The target is a MucR family transcriptional regulator, possibly represented here by just one domain. The site, which an antibody Fv approaches, spans helices, short strands and loops.

Target sequence: MTDKNELQIELTADVVAAYVSNNPIPVGELPKLIADVYAALGQVNGAAHAAETVEPQKPAVPIKKSVRPDYIISLEDGRKFKSLKRHLQASYGMTPDEYRAKWNLPSDYPMVAPNYAAIRSAMAKELGLGRKPAEKPKKRGRTKAS

Starting antibody: VH: QVQLVQSGAEVKKPGESVKVSCKASGYNVTKYAMHWVRQAPGQGLEWMGWIDPRDGVTQYNEKFKGRVTITADKSTSTAYMELSSLRSEDTAVYYCARRYSKGLYWGQGTTVTVSS VL: DIQMTQSPSSLSASVGDRVTITCKASQNINKFLAWYQQKPGKAPKLLISSYNTLQSGVPSRFSGSGSGTDFTLTISSLQPEDFATYFCQQLYSLPWTFGQGTKVEIK

The predicted pose of the binder on its target:
């Protein structure tokens, strides 16, 4: 790894030397040839190197195990929450939609643990609150967090 | 306005520890994580870790895990970073920074010099 | 870790010049990128959040563009107070990482 630039310089010199041995060029054009060959060799090596450095972030737990009845496990850090929205905003500056997009999650992936969502829906139905436009508990930032 | 005021410069010897403070004002400290970032002379910026002041949960850069401890005191709105087993390579300016959306607001920095 | 590579590492420019600094991430970071300005002896100052959102009090000659892996900071007409070092930062995946910086010097 630390020798890659040194190897690339050496290979560049070999290619350039071989080329100019049979293809005279003005001395003023030699720096450009060296730079072009170096860059070309770097693109080949850089593709392999970039592949090594571009490993996708892995989720902290398997996605299918991240939603539990009483909590949701944050894929960013493995922490357990009844509601993810505040954690994502406070620690990561991330909206629920950005979180779902990052991890390729369904658009309906929950931000509130199922048991708490069900309890709030049952309570709202019992009290006659859950379907009115002004009181839709599924709107972002409404009742499920309080 | 948001202000992050850090403790003063420190001179330390190798093997010692340093504890830098960062007092926050102008916002609800429980709404945003507090980060620590350092910058060695002539070098780039390096994230060390963060703390959520609401519950004390931390995350550390693995590079510093075992040597760095980040804490917070909600009652004084102050975060702390302690770096132990100091080496000359730890000579740097240490910044606290508050997360806001997709960016950071920075304290003034604390210079820590580690020399024998 | 996500590597952030800035280009160029330094540049010389005159007042009034258009300056372009690029930042390349080793993987897709969506829009989770910030740009900072740092003057000698001072803390970094947030210029642009979320890749293109100009912060309050930052002159409109600064702009950000790009997405995914390739991002650009543009200063449309360089002013004397703009000579500084500029850093990008990804905030997509832990650990948060920074570009190595671009020093903008007076010609």

Residues are numbered sequentially along each chain, not by an antibody scheme, and antibody residues are marked VH or VL. Every structure and outcome here comes from computer prediction, with nothing measured at the bench. Each mutant is built on and compared with the reference, the best design so far, initially the starting antibody.

## VH positions 101 and 102

What happens with VH S101N+K102Y in CDR-H3? The mutant underperforms in silico. VH S101 only grazes the target, but VH K102 forms a salt bridge with target E98 and hydrogen-bonds to the target G93 backbone. Losing that charge is a plausible cost, though the paired mutations cannot be separated and the mutant's placement is uncertain.

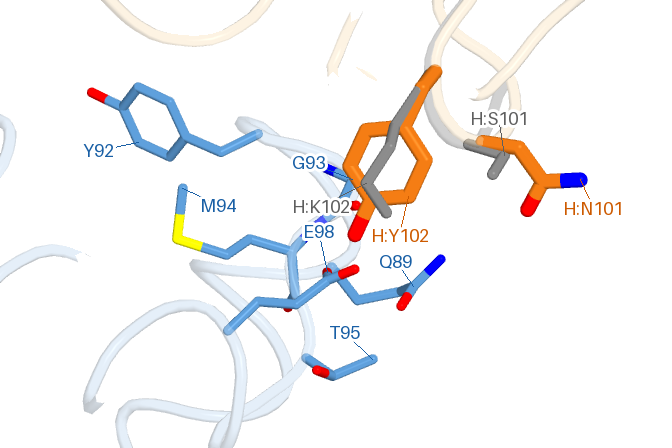
VH S101N+K102Y laid onto the reference pose near target Y92, G93 and E98, with old side chains gray, new ones orange and target residues blue. These views use one predicted model apiece and draw its polar contacts as dashes; the discussion ignores those that don't recur across predictions.

## Lysine at VH 99

How does VH R99K, also in CDR-H3, fare? The modelled interface deteriorates. The arginine lies against target Y92 and hydrogen-bonds to its backbone. Lysine keeps the charge but lacks the flat guanidinium group, so shape may matter, though no reliable pose emerges to show it.

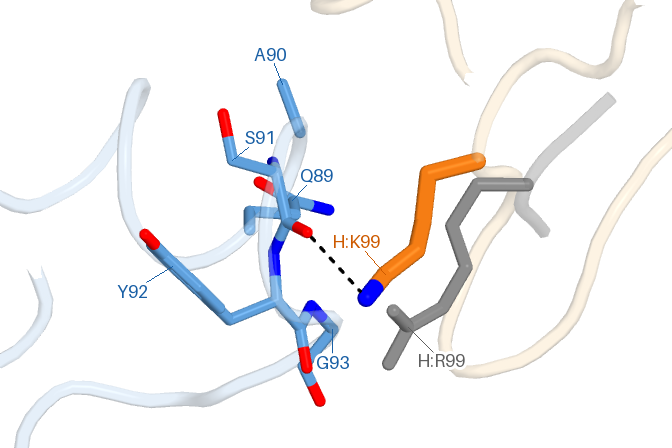
VH R99K beside target S91, Y92 and G93.

## Leucine at VH 32

What does VH Y32L do in CDR-H1? It gives what is expected to be a weaker binder. The tyrosine only brushes target A90 and the mutant cannot be placed reliably, so the contacts leave this result unexplained.

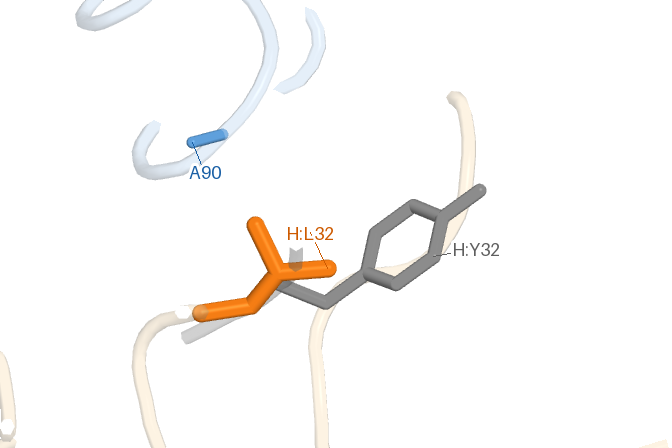
VH Y32L near target A90.

## Glutamate at VH 99

What if VH R99E reverses a charge? The mutant performs about level with the reference in silico. Glutamate cannot donate arginine's hydrogen bond to the target Y92 backbone, and its pose is unresolved. Since it fares better than lysine, positive charge alone is probably not what this position needs.

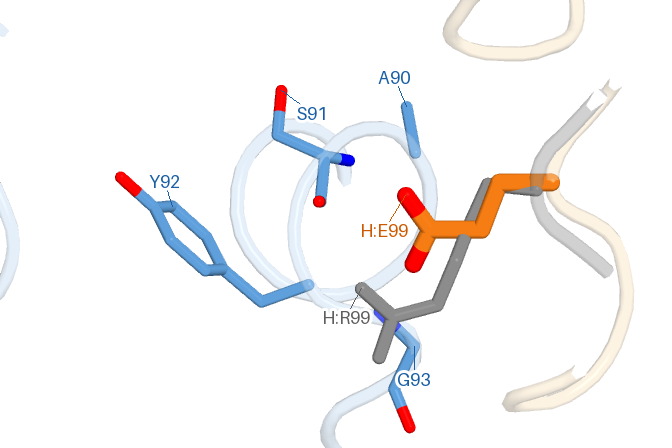
VH R99E laid onto the reference pose near target S91 and Y92.

## Tyrosine at VL 94

How does CDR-L3 take VL L94Y? The mutant underperforms in silico. The leucine rests against target Y92, as does VL W96. A larger, rigid ring may crowd this spot, although the modelling finds no dependable arrangement.

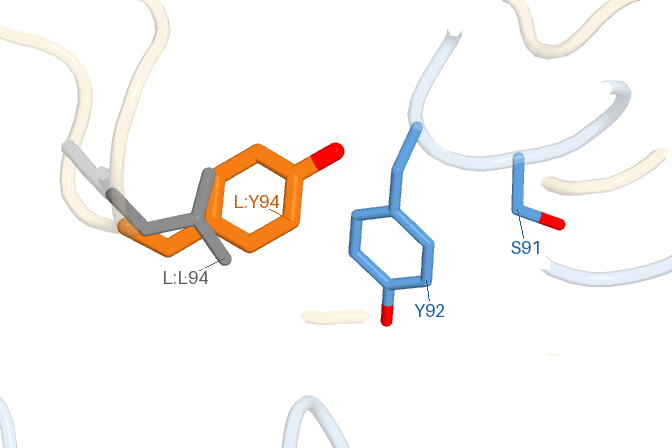
VL L94Y beside target S91 and Y92.

## Arginine at VH 57

What comes of VH V57R in CDR-H2? The modelled interface improves, and this mutant becomes the reference. Valine leans on target R79, whereas arginine extends to target F81 and hydrogen-bonds to the target K80 backbone. That extra reach probably helps.

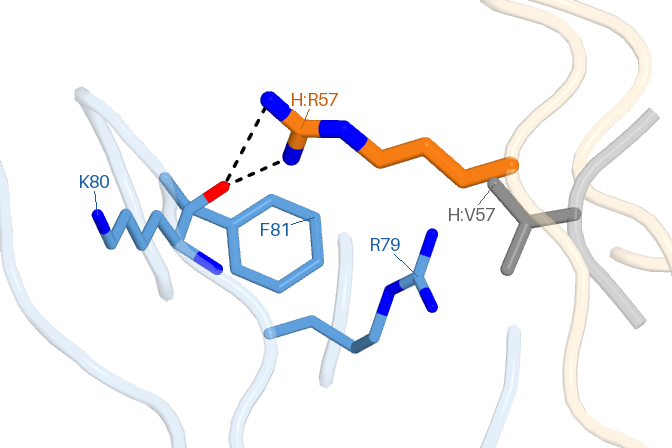
VH V57R beside target R79, K80 and F81.

## VH positions 54 and 57

Where does VH R54E+R57G leave the design? The modelled interface is about as good as before, so the reference stays. VH R54 lies against target R86 despite their like charges, while glutamate finds no lasting partner. Glycine gives up the contacts with target K80 and F81, and the VH T58 backbone loses its hydrogen bond to target R79.

Meanwhile, VH D52 and D55 gain salt bridges with target R79, and VH Q59 settles against target D77. Gains and losses seem to cancel.

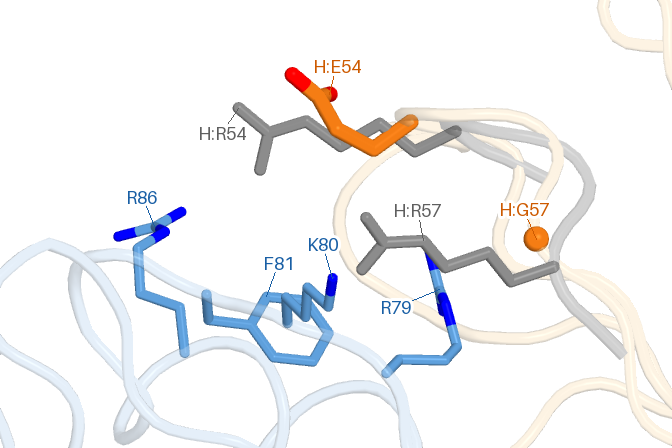
VH R54E+R57G near target R79, K80, F81 and R86.

## Tyrosine at VH 59

What is the effect of VH Q59Y in CDR-H2? It outperforms the reference in silico and is carried forward. Glutamine scarcely reaches target D77 and R79, while tyrosine's broad ring rests on D77, a likely source of the gain.

Nearby contacts shift too. VH H35 gains a hydrogen bond to the target S91 backbone, and VH W50 trades packing on S91 for a hydrogen bond to target Y92. VH R99 exchanges its bonds to the target S91 and Y92 backbones for one to that of target Q89.

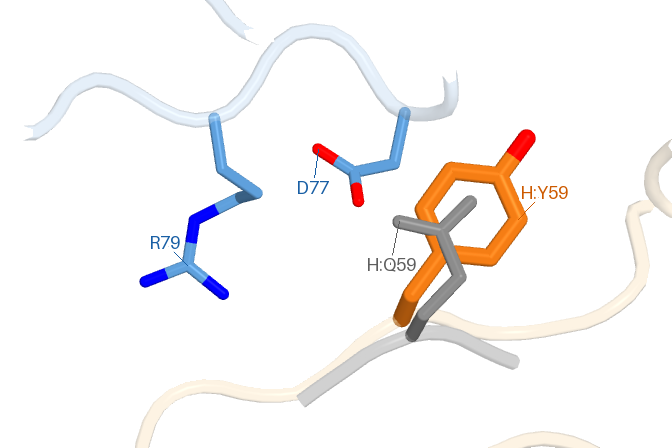
VH Q59Y beside target D77 and R79.

## Glutamine at VL 92

How does VL Y92Q in CDR-L3 compare? It is expected to be a much weaker binder. The tyrosine lies along target K102 and hydrogen-bonds to it through its own backbone. Glutamine could keep a backbone bond, so the missing ring is the likelier cause, though the mutant's pose is uncertain.

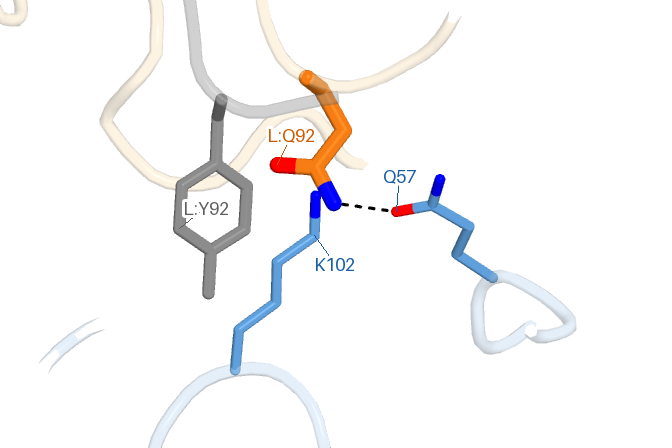
VL Y92Q near target Q57 and K102.

## VL positions 92 and 93

What about VL Y92Q+S93V together? The modelled interface deteriorates sharply, with no trustworthy pose. Besides removing the ring from target K102, this replaces the serine touching target Q57 with a branched, nonpolar side chain. VL Y92Q alone causes a large drop, so valine's own effect is unclear.

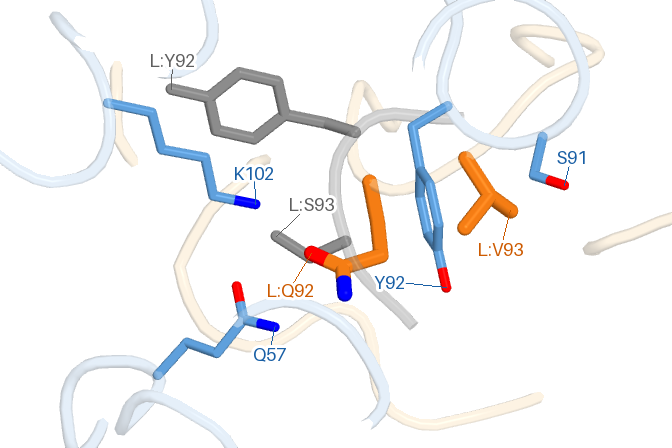
VL Y92Q+S93V near target Q57, Y92 and K102.

## VH 31 and VL 93

What follows from VH K31A in CDR-H1 plus VL S93T? The pair underperforms in silico. Alanine, like lysine, only skims target R86 and A90, while threonine keeps the contact with target Q57 and adds a hydrogen bond.

Elsewhere, VH H35 and W50 lose their hydrogen bonds to target S91 and Y92, and VH R99 shifts from the target Q89 backbone back to S91 and Y92. This rearrangement may outweigh the new bond, but neither mutation can be singled out.

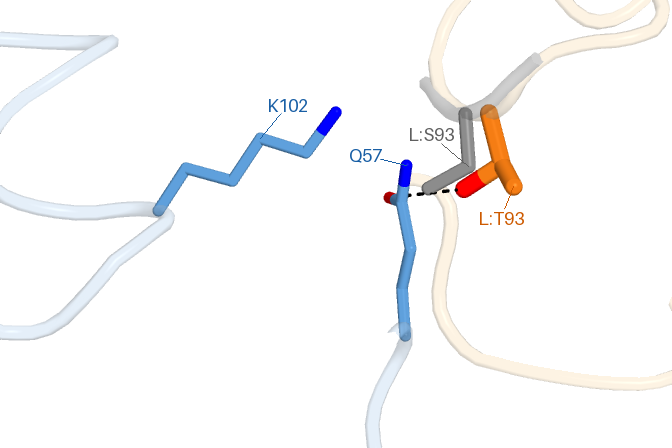
VL S93T beside target Q57 and K102.

## Arginine at VL 32

What does VL F32R do in CDR-L1? Predicted binding is far weaker. Phenylalanine covers target M94 and E98. Arginine might in principle pair with E98, but no convincing pose appears, suggesting that a nonpolar face against the methionine matters more.

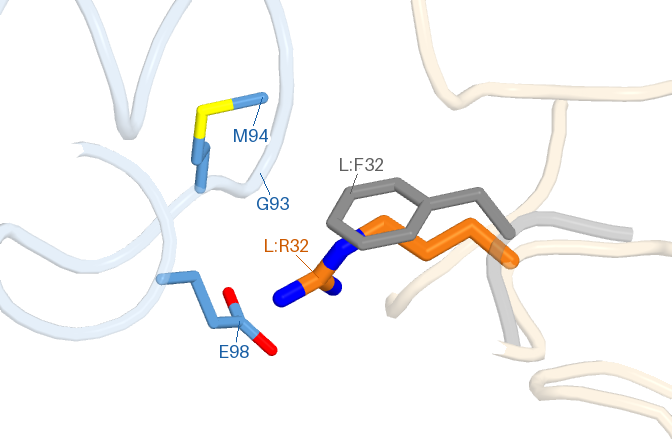
VL F32R laid onto the reference pose near target M94 and E98.

## Tyrosine at VH 52

How does CDR-H2 respond to VH D52Y? The modelled interface deteriorates badly. In this reference, the aspartate forms a salt bridge with target R86. Tyrosine removes the charge and adds bulk, either of which could hurt, and the mutant is not placed with confidence.

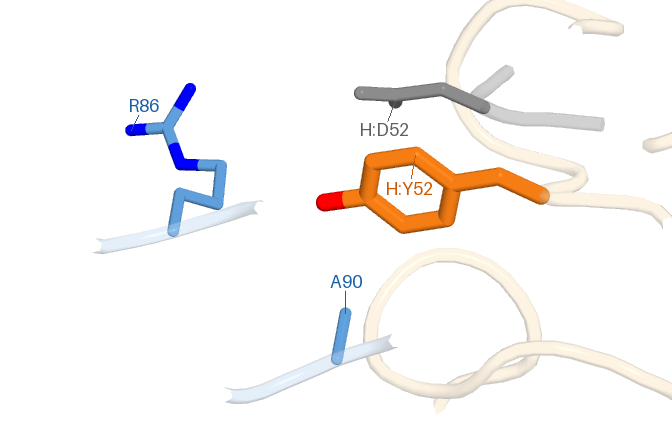
VH D52Y near target R86 and A90.

## Aspartate at VH 102

What results from VH K102D? It underperforms by a wide margin in silico. The lysine's links to target E98 and G93 disappear, and the antibody adopts a different pose. There, the aspartate pairs with target K102 but sits near the like-charged target E76. The original pose probably favors a positive charge facing target E98.

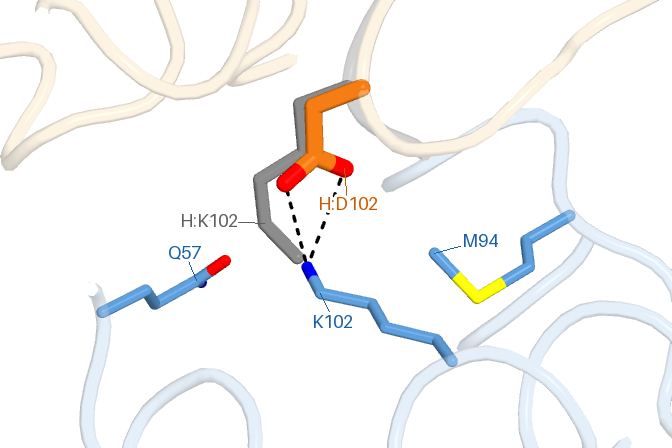
VH K102D, with the old binder laid onto the new pose, near target Q57, M94 and K102.

## Isoleucine at VH 52

Where does VH D52I land? It is expected to bind much more weakly, and its pose is undetermined. Isoleucine is smaller than tyrosine but equally unable to form the salt bridge with target R86, which points to lost charge as the shared problem.

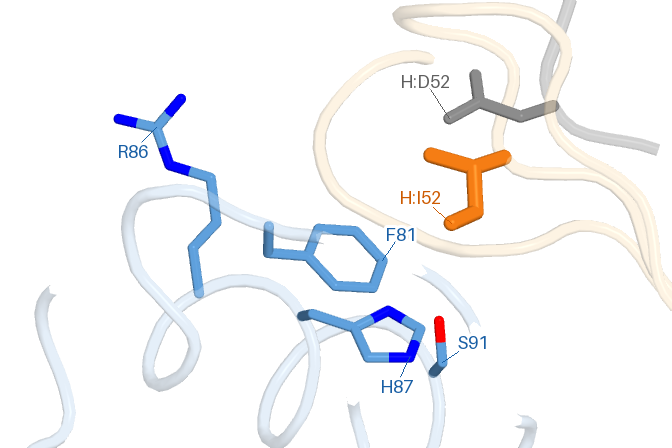
VH D52I near target F81, R86 and H87.

## VH positions 57 and 99

What does VH R57G+R99L bring? The modelled interface improves, making this the new reference. Glycine gives up contacts with target K80 and F81 but also removes a positive charge beside target R79, which gains a salt bridge with VH D55 while losing its bond to the VH T58 backbone.

Leucine trades arginine's hydrogen bonds to the target Q89 and A90 backbones for nonpolar contact with target S91 and Y92, and VH W50 regains its packing on S91. Charge relief and snugger packing may both contribute, since neither mutation is tested alone.

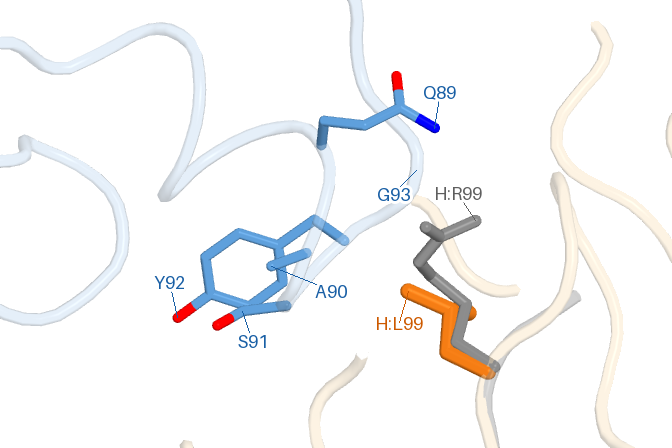
VH R99L, with the old binder laid onto the new pose, beside target S91 and Y92.

## Serine at VL 96

What happens with VL W96S in CDR-L3? The mutant underperforms in silico. Tryptophan presses against target Y92, whereas serine makes no persistent contact. VH A33 and H35 also lose contacts with target S91, and VH W50 with target D77, so the large ring may support its neighbors too.

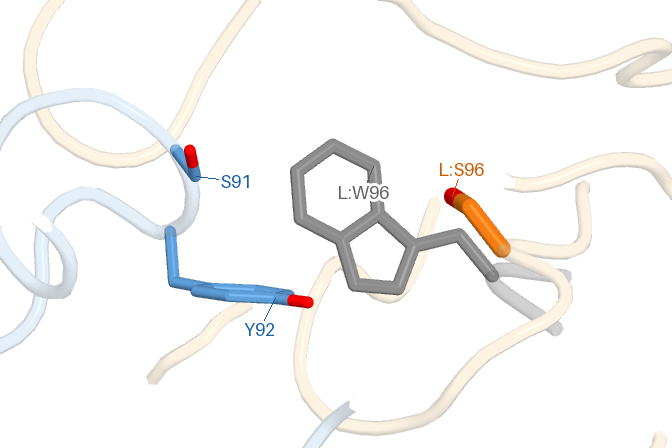
VL W96S near target S91 and Y92.

## What the predictions favor

The best design is the VH R57G+R99L mutant, which carries VH V57G+Q59Y+R99L relative to the start. It far outperforms the starting antibody in silico, with a moderately confident predicted interface.

Final antibody: VH: QVQLVQSGAEVKKPGESVKVSCKASGYNVTKYAMHWVRQAPGQGLEWMGWIDPRDGGTYYNEKFKGRVTITADKSTSTAYMELSSLRSEDTAVYYCARLYSKGLYWGQGTTVTVSS VL: DIQMTQSPSSLSASVGDRVTITCKASQNINKFLAWYQQKPGKAPKLLISSYNTLQSGVPSRFSGSGSGTDFTLTISSLQPEDFATYFCQQLYSLPWTFGQGTKVEIK

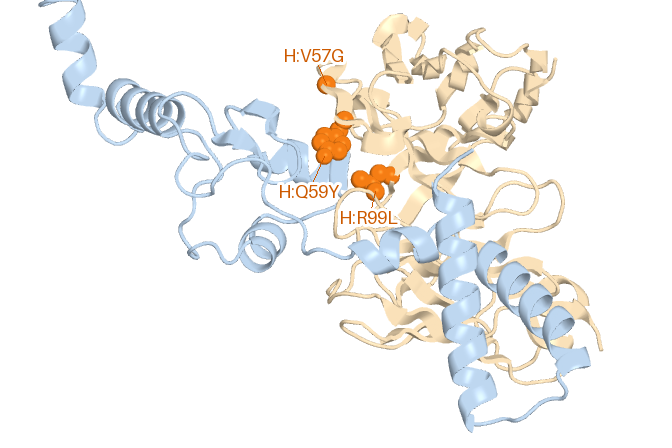
The final complex, with the target pale blue, the binder pale orange and side chains that differ from the start as orange spheres.

The predictions favor surrounding target Y92 with well-fitted hydrophobic side chains: VH W50, VL L94, VL W96 and, in combination with VH G57, VH L99. Around this center they favor rings, with VL F32 on target M94, VL Y92 on target K102 and VH Y59 on target D77.

They also favor complementary charges: VH K102 facing target E98, VH D52 near target R86 and VH D55 beside target R79. VH 57 is more permissive, accepting a far-reaching arginine or, alongside other mutations, glycine.

The changes to avoid are removing the charge at VH 52, reversing it at VH 102, replacing the rings at VL 32, 92 or 96 with polar side chains, and enlarging VL 94 to tyrosine. The models also disfavor lysine at VH 99 and leucine at VH 32.